Designing a minibinder for a TIGR03067 domain-containing protein

The target is a bacterial TIGR03067 domain-containing protein.

Target sequence: MGSAKTLLGNWRIIETELWDCEDLDLHTQAMLSLKPKGVGRLVFIAIEAQLDYRVVMRDGLPGIEFSFHGFDEGDEVIGRGWAILKGEQLQGRLFFHQGDDSSFVAQRQPNRKSPANIGLQPTAAGARKSRRR

Starting binder sequence: MPEVVERSRGSRQSVTVTDGDYRVKALWQGRGRWKFFASTSDPRFAGMRIVASLPDPDLSDEELVARARAFRAAVAALLEALR

The two are predicted to dock like this:
């Protein structure tokens, strides 16, 4: 059975055809995050978006189809995409609404032997950013 | 230090103009817009970023660089006024 659990976690975006790595990581490490119940987060360049995804099979491999909605420093951003799991990478394509599209490659973050929960938090156990109230 | 103009190697260009403590990156947003991100190495303004958008997909490379230079100059003037 394809495993939605193997898709959960953080995926470091390491390559796109539109932007080089310096541009992808303009504000923070470019990241595609997949959480339970078909939700997630997409961050790259100055874009910060919430992501909605489904697990699919594509070309016999597990993957996702998704949409994203968020902001790029005040400008609304909407788009969609897909990816397939090939080894430790998600490989796919994203499409801006009424805009360009780009391939992307994302690498499972970070330690090969670590199970999940390196997530960007919000759990108390994952309060790694030192932002406290 | 002289002005430095850098271009990306991606299929959609970005331009970075650095002059002194001020840096502007102009990026194509994939949606008919260029976005200009200004930042500074001046510790008095640590973490500050000033951003502008330009909805004009038909900029030439020369026009893009000119806009980035102008934005850098405007940001530098603004921050000097805040001293």

All structures and effects on binding here are computed, not measured, and reflect a prediction model's judgment of the interface.

Round 1. What happens when the binder's arginine 72, in its first helix, is changed to leucine?

Result: The mutation is predicted to be neutral, and the starting design remains the current lead. Neither side chain keeps in contact with the target, which probably explains why the charge is dispensable.

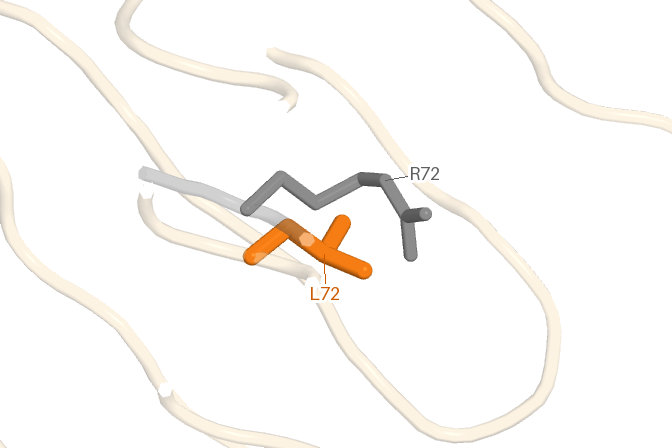
Arginine 72 to leucine, with the old side chain gray and the new one orange; target residues, blue in these close-ups, are too distant to appear. Dashes in these pictures mark polar contacts in a single prediction; the description keeps to bonds found in a majority of the models.

Round 2. How does the binder respond to leucine 27 to arginine, in its third strand?

Result: Computed binding goes down, so leucine stays. Leu27 rests against the target's Asp23. Arginine might seem a natural partner for that acid, but the variant cannot be placed reliably on the target, leaving the cause uncertain.

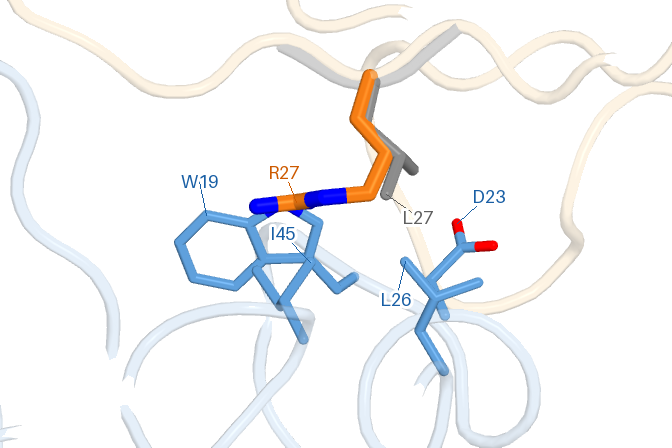
Leucine 27 to arginine, laid onto the earlier pose, with target Trp19, Asp23, Leu26 and Ile45.

Round 3. What comes of pairing glycine 10 to alanine, in a loop, with phenylalanine 37 to tyrosine, in the fourth strand?

Result: Predicted affinity rises, and the double mutant becomes the current lead. Gly10 only grazes the target's Glu17 and Leu18, whereas Ala10 leans on its Trp19. Tyr37 keeps phenylalanine's contacts with target Leu26 and Ala46, extends to Asp72 and Glu73, and hydrogen bonds to Asp72. This round alone cannot divide the credit.

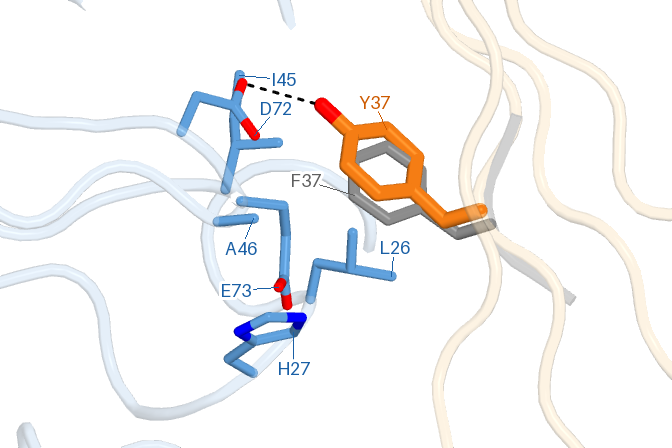
Phenylalanine 37 to tyrosine, with target Leu26, His27, Ile45, Ala46, Asp72 and Glu73.

Round 4. What does glutamine 29 to serine do in the loop after the third strand?

Result: The binder is predicted to bind far better, and Ser29 joins the current lead. Gln29 hydrogen bonds to the target's Asp72, while serine merely brushes its Trp19 and Phe96. The binder's Arg31 loses a hydrogen bond to the backbone of target Glu76, but its Tyr37 now reaches target Ile45. A smaller side chain may let the surrounding residues settle more closely.

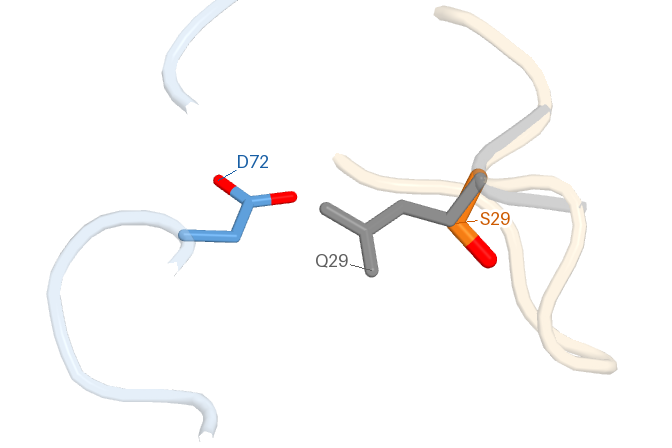
Glutamine 29 to serine, with target Asp72.

Round 5. How does tyrosine 37 to phenylalanine fare alongside valine 51 to isoleucine, in the fifth strand?

Result: The pair is predicted to be deleterious and is dropped. Ile51 lies against the target's Glu73 as valine does. Phe37 retains target Leu26 and Ala46 but loses Ile45, Glu73 and Asp72, including the hydrogen bond. The missing hydroxyl is a plausible cause, though isoleucine may contribute.

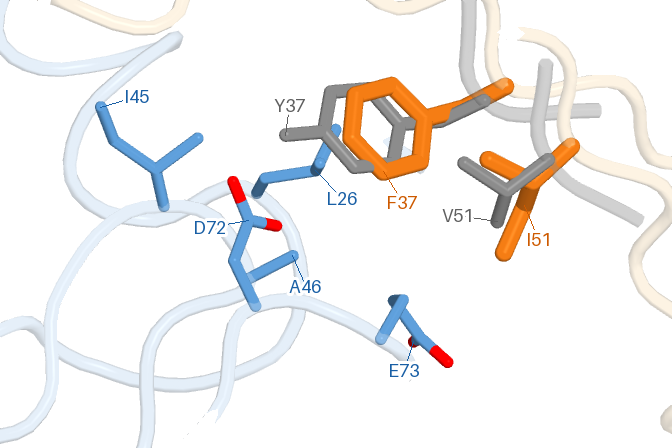
Tyrosine 37 to phenylalanine and valine 51 to isoleucine, with target Leu26, Ile45, Ala46, Asp72 and Glu73.

Round 6. What is the effect of serine 11 to aspartate, in the loop after the first strand?

Result: Computed binding holds steady, and the current lead is unchanged. Ser11 hydrogen bonds to the backbone of the target's Glu17, while Asp11 has no lasting contact. That attachment appears to count for little in this design.

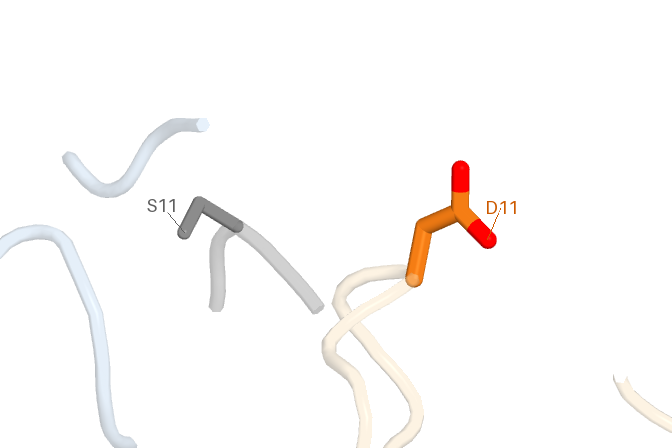
Serine 11 to aspartate, with the old binder laid onto the new pose and no target residue near enough to draw.

Round 7. What follows from tryptophan 28 to leucine, in the third strand?

Result: Predicted affinity falls, so Trp28 stays. Leucine preserves the backbone hydrogen bond to the target's Trp19, but lacks the ring NH to bond with its Asp100. The binder shifts: its Arg12 picks up target Leu18 and Asp100, while its Arg31 loses a salt bridge to Asp72 and contact with Val77. Tryptophan probably helps fix the pose.

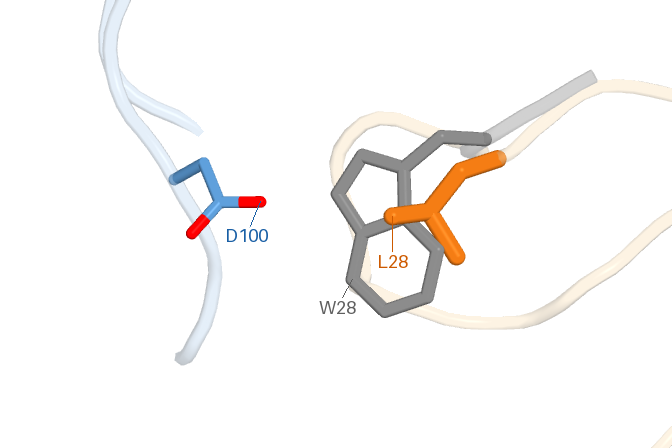
Tryptophan 28 to leucine, with target Asp100.

Round 8. How does arginine 9 to tyrosine, in the first strand, affect the design?

Result: Predicted affinity is about the same, and the mutation is not kept. Arg9 only skims the target's Asp20 and tyrosine finds no regular partner, so little seems to be at stake.

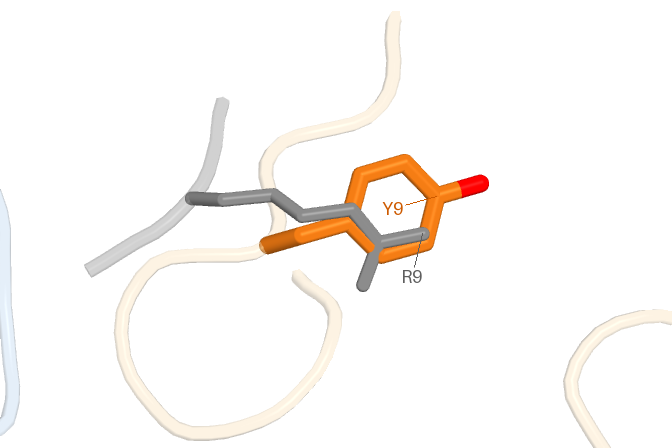
Arginine 9 to tyrosine, with no target residue within drawing range.

Round 9. What happens with leucine 27 to isoleucine plus arginine 31 to glutamate, a loop mutation?

Result: This variant is predicted to bind worse, and neither mutation is kept. Ile27 retains the target's Asp23 and Ile45 and adds Leu26. Glu31 still lies against target Val77 and Phe96, but puts a negative charge near Asp72, where arginine makes a salt bridge. Repulsion is the likelier explanation, although the mutations are not tested separately.

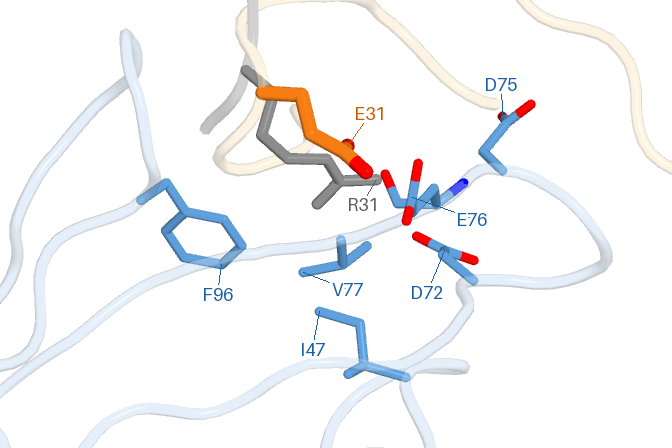
Arginine 31 to glutamate, with target Ile47, Asp72, Asp75, Glu76, Val77 and Phe96.

Round 10. What about arginine 31 to isoleucine together with lysine 35 to arginine, in the fourth strand?

Result: Computed binding goes down sharply, and the current lead stands. Ile31 touches the target's Asp75, Val77 and Phe96 but cannot form the salt bridge to Asp72. Arg35 preserves lysine's salt bridges to target Asp72 and Asp75, while the binder's Tyr37 gains a hydrogen bond to Glu73 and loses Ile45 and Ala46. Either the lost charge at 31 or the bulkier group at 35 could be responsible.

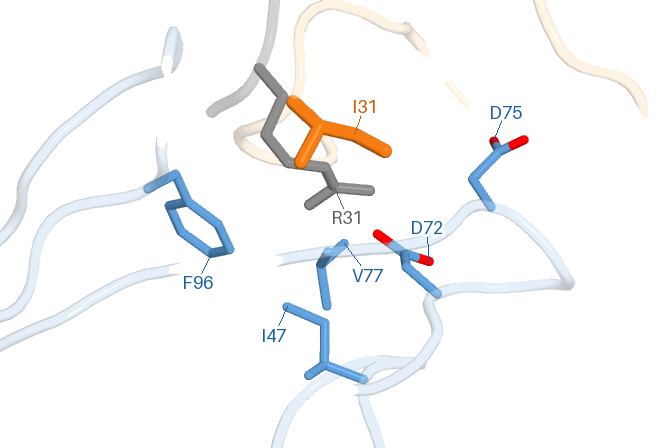
Arginine 31 to isoleucine, with target Ile47, Asp72, Asp75, Val77 and Phe96.

Round 11. What does tyrosine 37 to valine do?

Result: Predicted affinity falls steeply, so Tyr37 stays. Valine sustains none of tyrosine's contacts, and the binder's Lys35 also loses its salt bridge to target Asp75 and its hydrogen bond to the Asp72 backbone. Valine suits a strand, but seems too short to span this mixed hydrophobic and acidic patch.

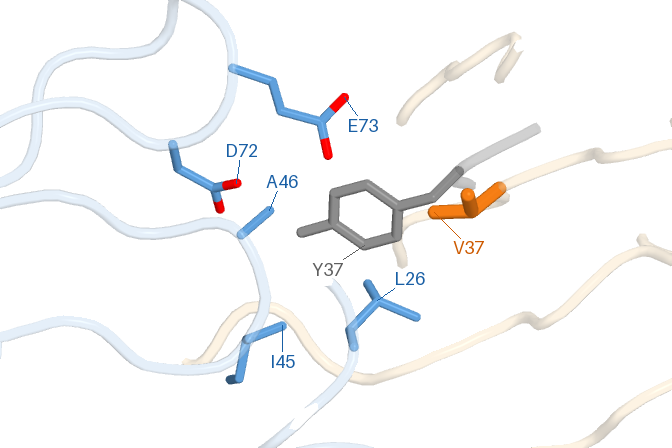
Tyrosine 37 to valine, with target Leu26, Ile45, Ala46, Asp72 and Glu73.

Round 12. How does the binder fare with serine 29 to phenylalanine?

Result: It is predicted to bind much worse, and serine is retained. The ring presses against the target's Trp19, Ile45 and Phe96, but the pose moves. The binder's Gly30 loses its backbone hydrogen bond to target Asp100, and its Arg31 loses the Asp72 salt bridge and Val77. Since serine also outperforms glutamine, room here appears limited.

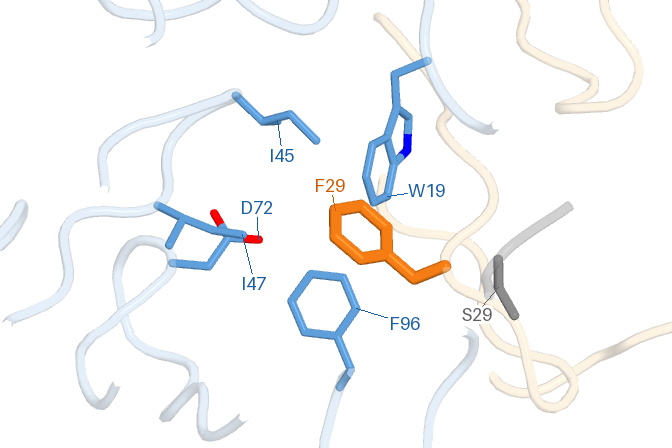
Serine 29 to phenylalanine, with target Trp19, Ile45, Ile47, Asp72 and Phe96.

Round 13. What is the outcome of alanine 10 to glycine, which restores the starting residue?

Result: Computed binding goes up, and Gly10 enters the current lead. Alanine's contact with the target's Trp19 gives way to light touches from Glu17 through Asp20. The binder's Ser11 gives up one hydrogen bond to target Glu17, but nestles against Leu18 and bonds to its backbone. Glycine's flexibility may permit this fit. The result also points to Tyr37 as the source of the gain in round 3.

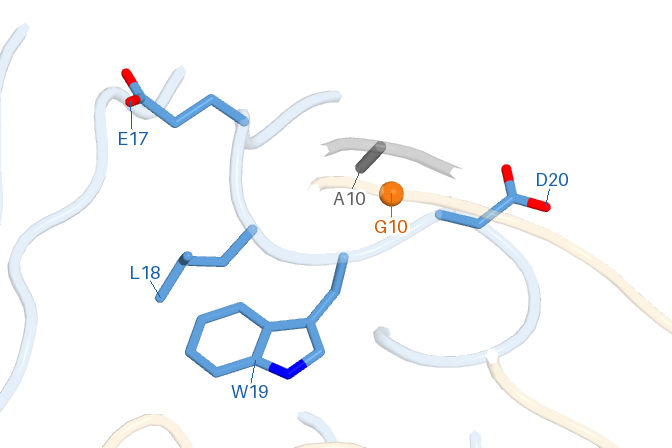
Alanine 10 to glycine, with target Glu17, Leu18, Trp19 and Asp20.

Round 14. With Gly10 in place, what does tryptophan 28 to leucine do?

Result: The mutation is predicted to be strongly deleterious and is discarded. Again the hydrogen bond to the target's Asp100 disappears and the binder shifts. This time its Ser11 also loses the backbone pairing with target Glu17 and Leu18, which may explain the larger penalty.

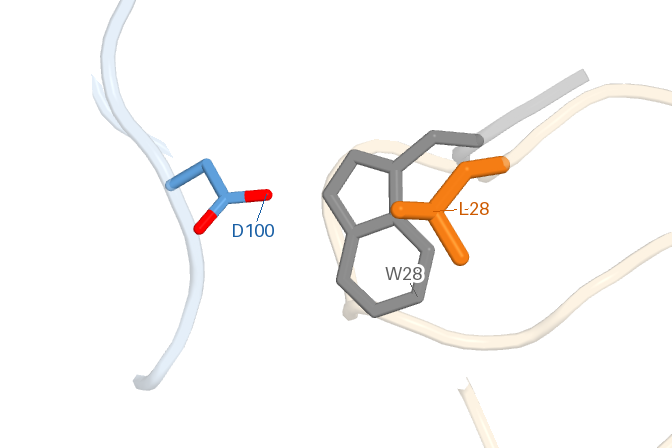
Tryptophan 28 to leucine, with target Asp100.

Round 15. What comes of methionine 48 to histidine, in the loop before the fifth strand?

Result: The change is predicted to be neutral, and methionine stays. Neither residue engages the target consistently, so there is apparently little to gain or lose.

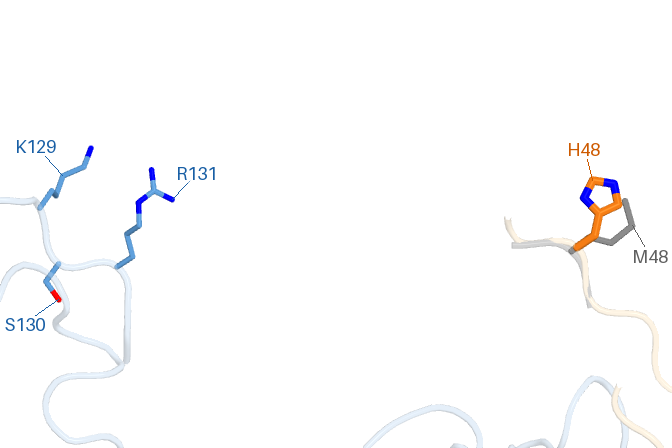
Methionine 48 to histidine, with target Lys129, Ser130 and Arg131.

Round 16. What is the effect of glycine 30 to glutamate, in the loop after the third strand?

Result: Predicted affinity falls a long way, so Gly30 is kept. The backbone hydrogen bond to the target's Asp100 survives, but the new side chain lodges among its Trp19, Ile47, Val77 and Phe96, close to the like charge of Asp72. The binder's Ser11 also loses its hold on target Glu17 and Leu18. Crowding and a charge in hydrophobic surroundings probably both hurt.

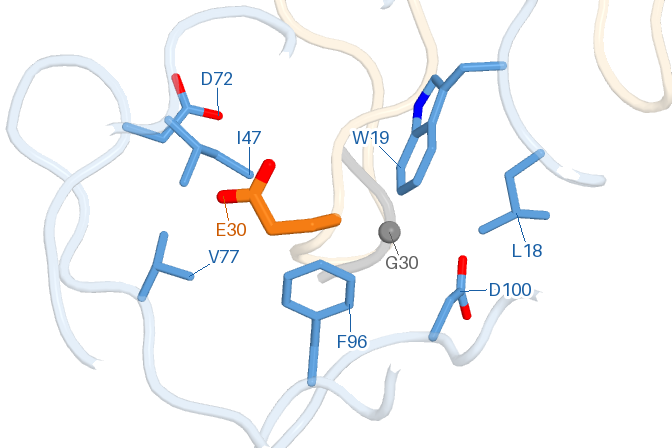
Glycine 30 to glutamate, with target Leu18, Trp19, Ile47, Asp72, Val77, Phe96 and Asp100.

Round 17. How does lysine 25 to serine, in the third strand, turn out?

Result: Computed binding is essentially unchanged, and the current lead keeps lysine. Lys25 forms salt bridges with the target's Glu22 and Asp23 and lies along Leu26, whereas serine only grazes Leu26. The contacts do not explain why losing those bridges costs so little.

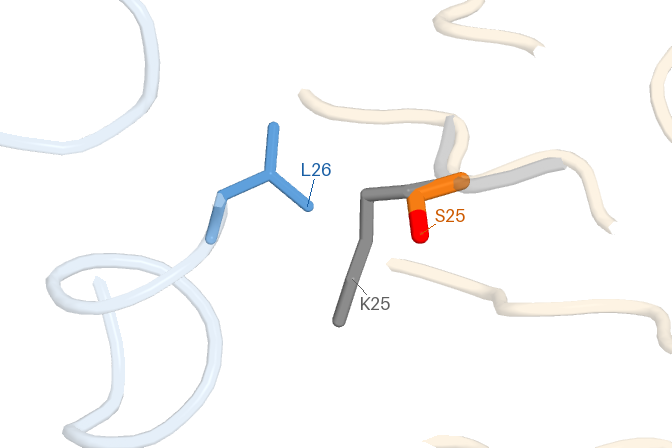
Lysine 25 to serine, with the old binder laid onto the new pose, beside target Leu26.

The best design is the one from round 13, which differs from the start by glutamine 29 to serine and phenylalanine 37 to tyrosine. It is predicted to bind far better than the starting binder, with a confidently modelled interface.

Final binder sequence: MPEVVERSRGSRQSVTVTDGDYRVKALWSGRGRWKFYASTSDPRFAGMRIVASLPDPDLSDEELVARARAFRAAVAALLEALR

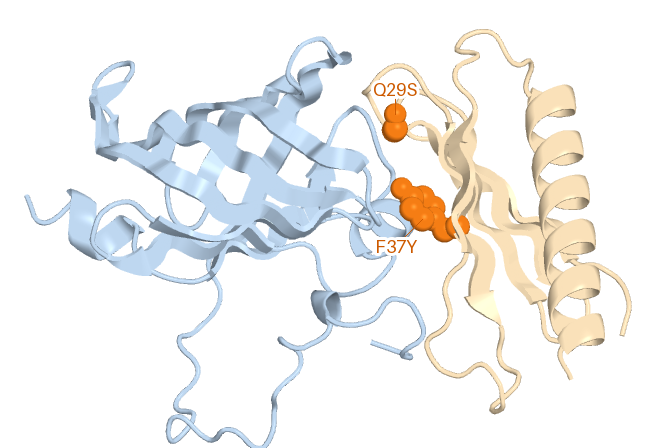
The whole final complex, with the target pale blue, the binder pale orange and side chains that differ from the start as orange spheres.

The predictions favor a binder anchored by Trp28, which hydrogen bonds to the target's Trp19 and Asp100, and by Tyr37, which spans target Leu26, Ile45 and Ala46 and hydrogen bonds to Asp72. Both are large aromatics with a polar group. The binder's loops do best with small residues: serine at 29 and glycine at 10 and 30. They also favor keeping Leu27 against target Asp23 and Ile45, and Arg31 and Lys35 facing the acidic patch of Asp72 and Asp75, though those charged positions are changed only in double mutants.

The substitutions tried at binder positions 9, 11, 25, 48 and 72 make little predicted difference. The things to avoid are arginine at 27, smaller aliphatic residues at 28 or 37, bulk at 29, and acids at 30 or probably 31, even when they add contacts.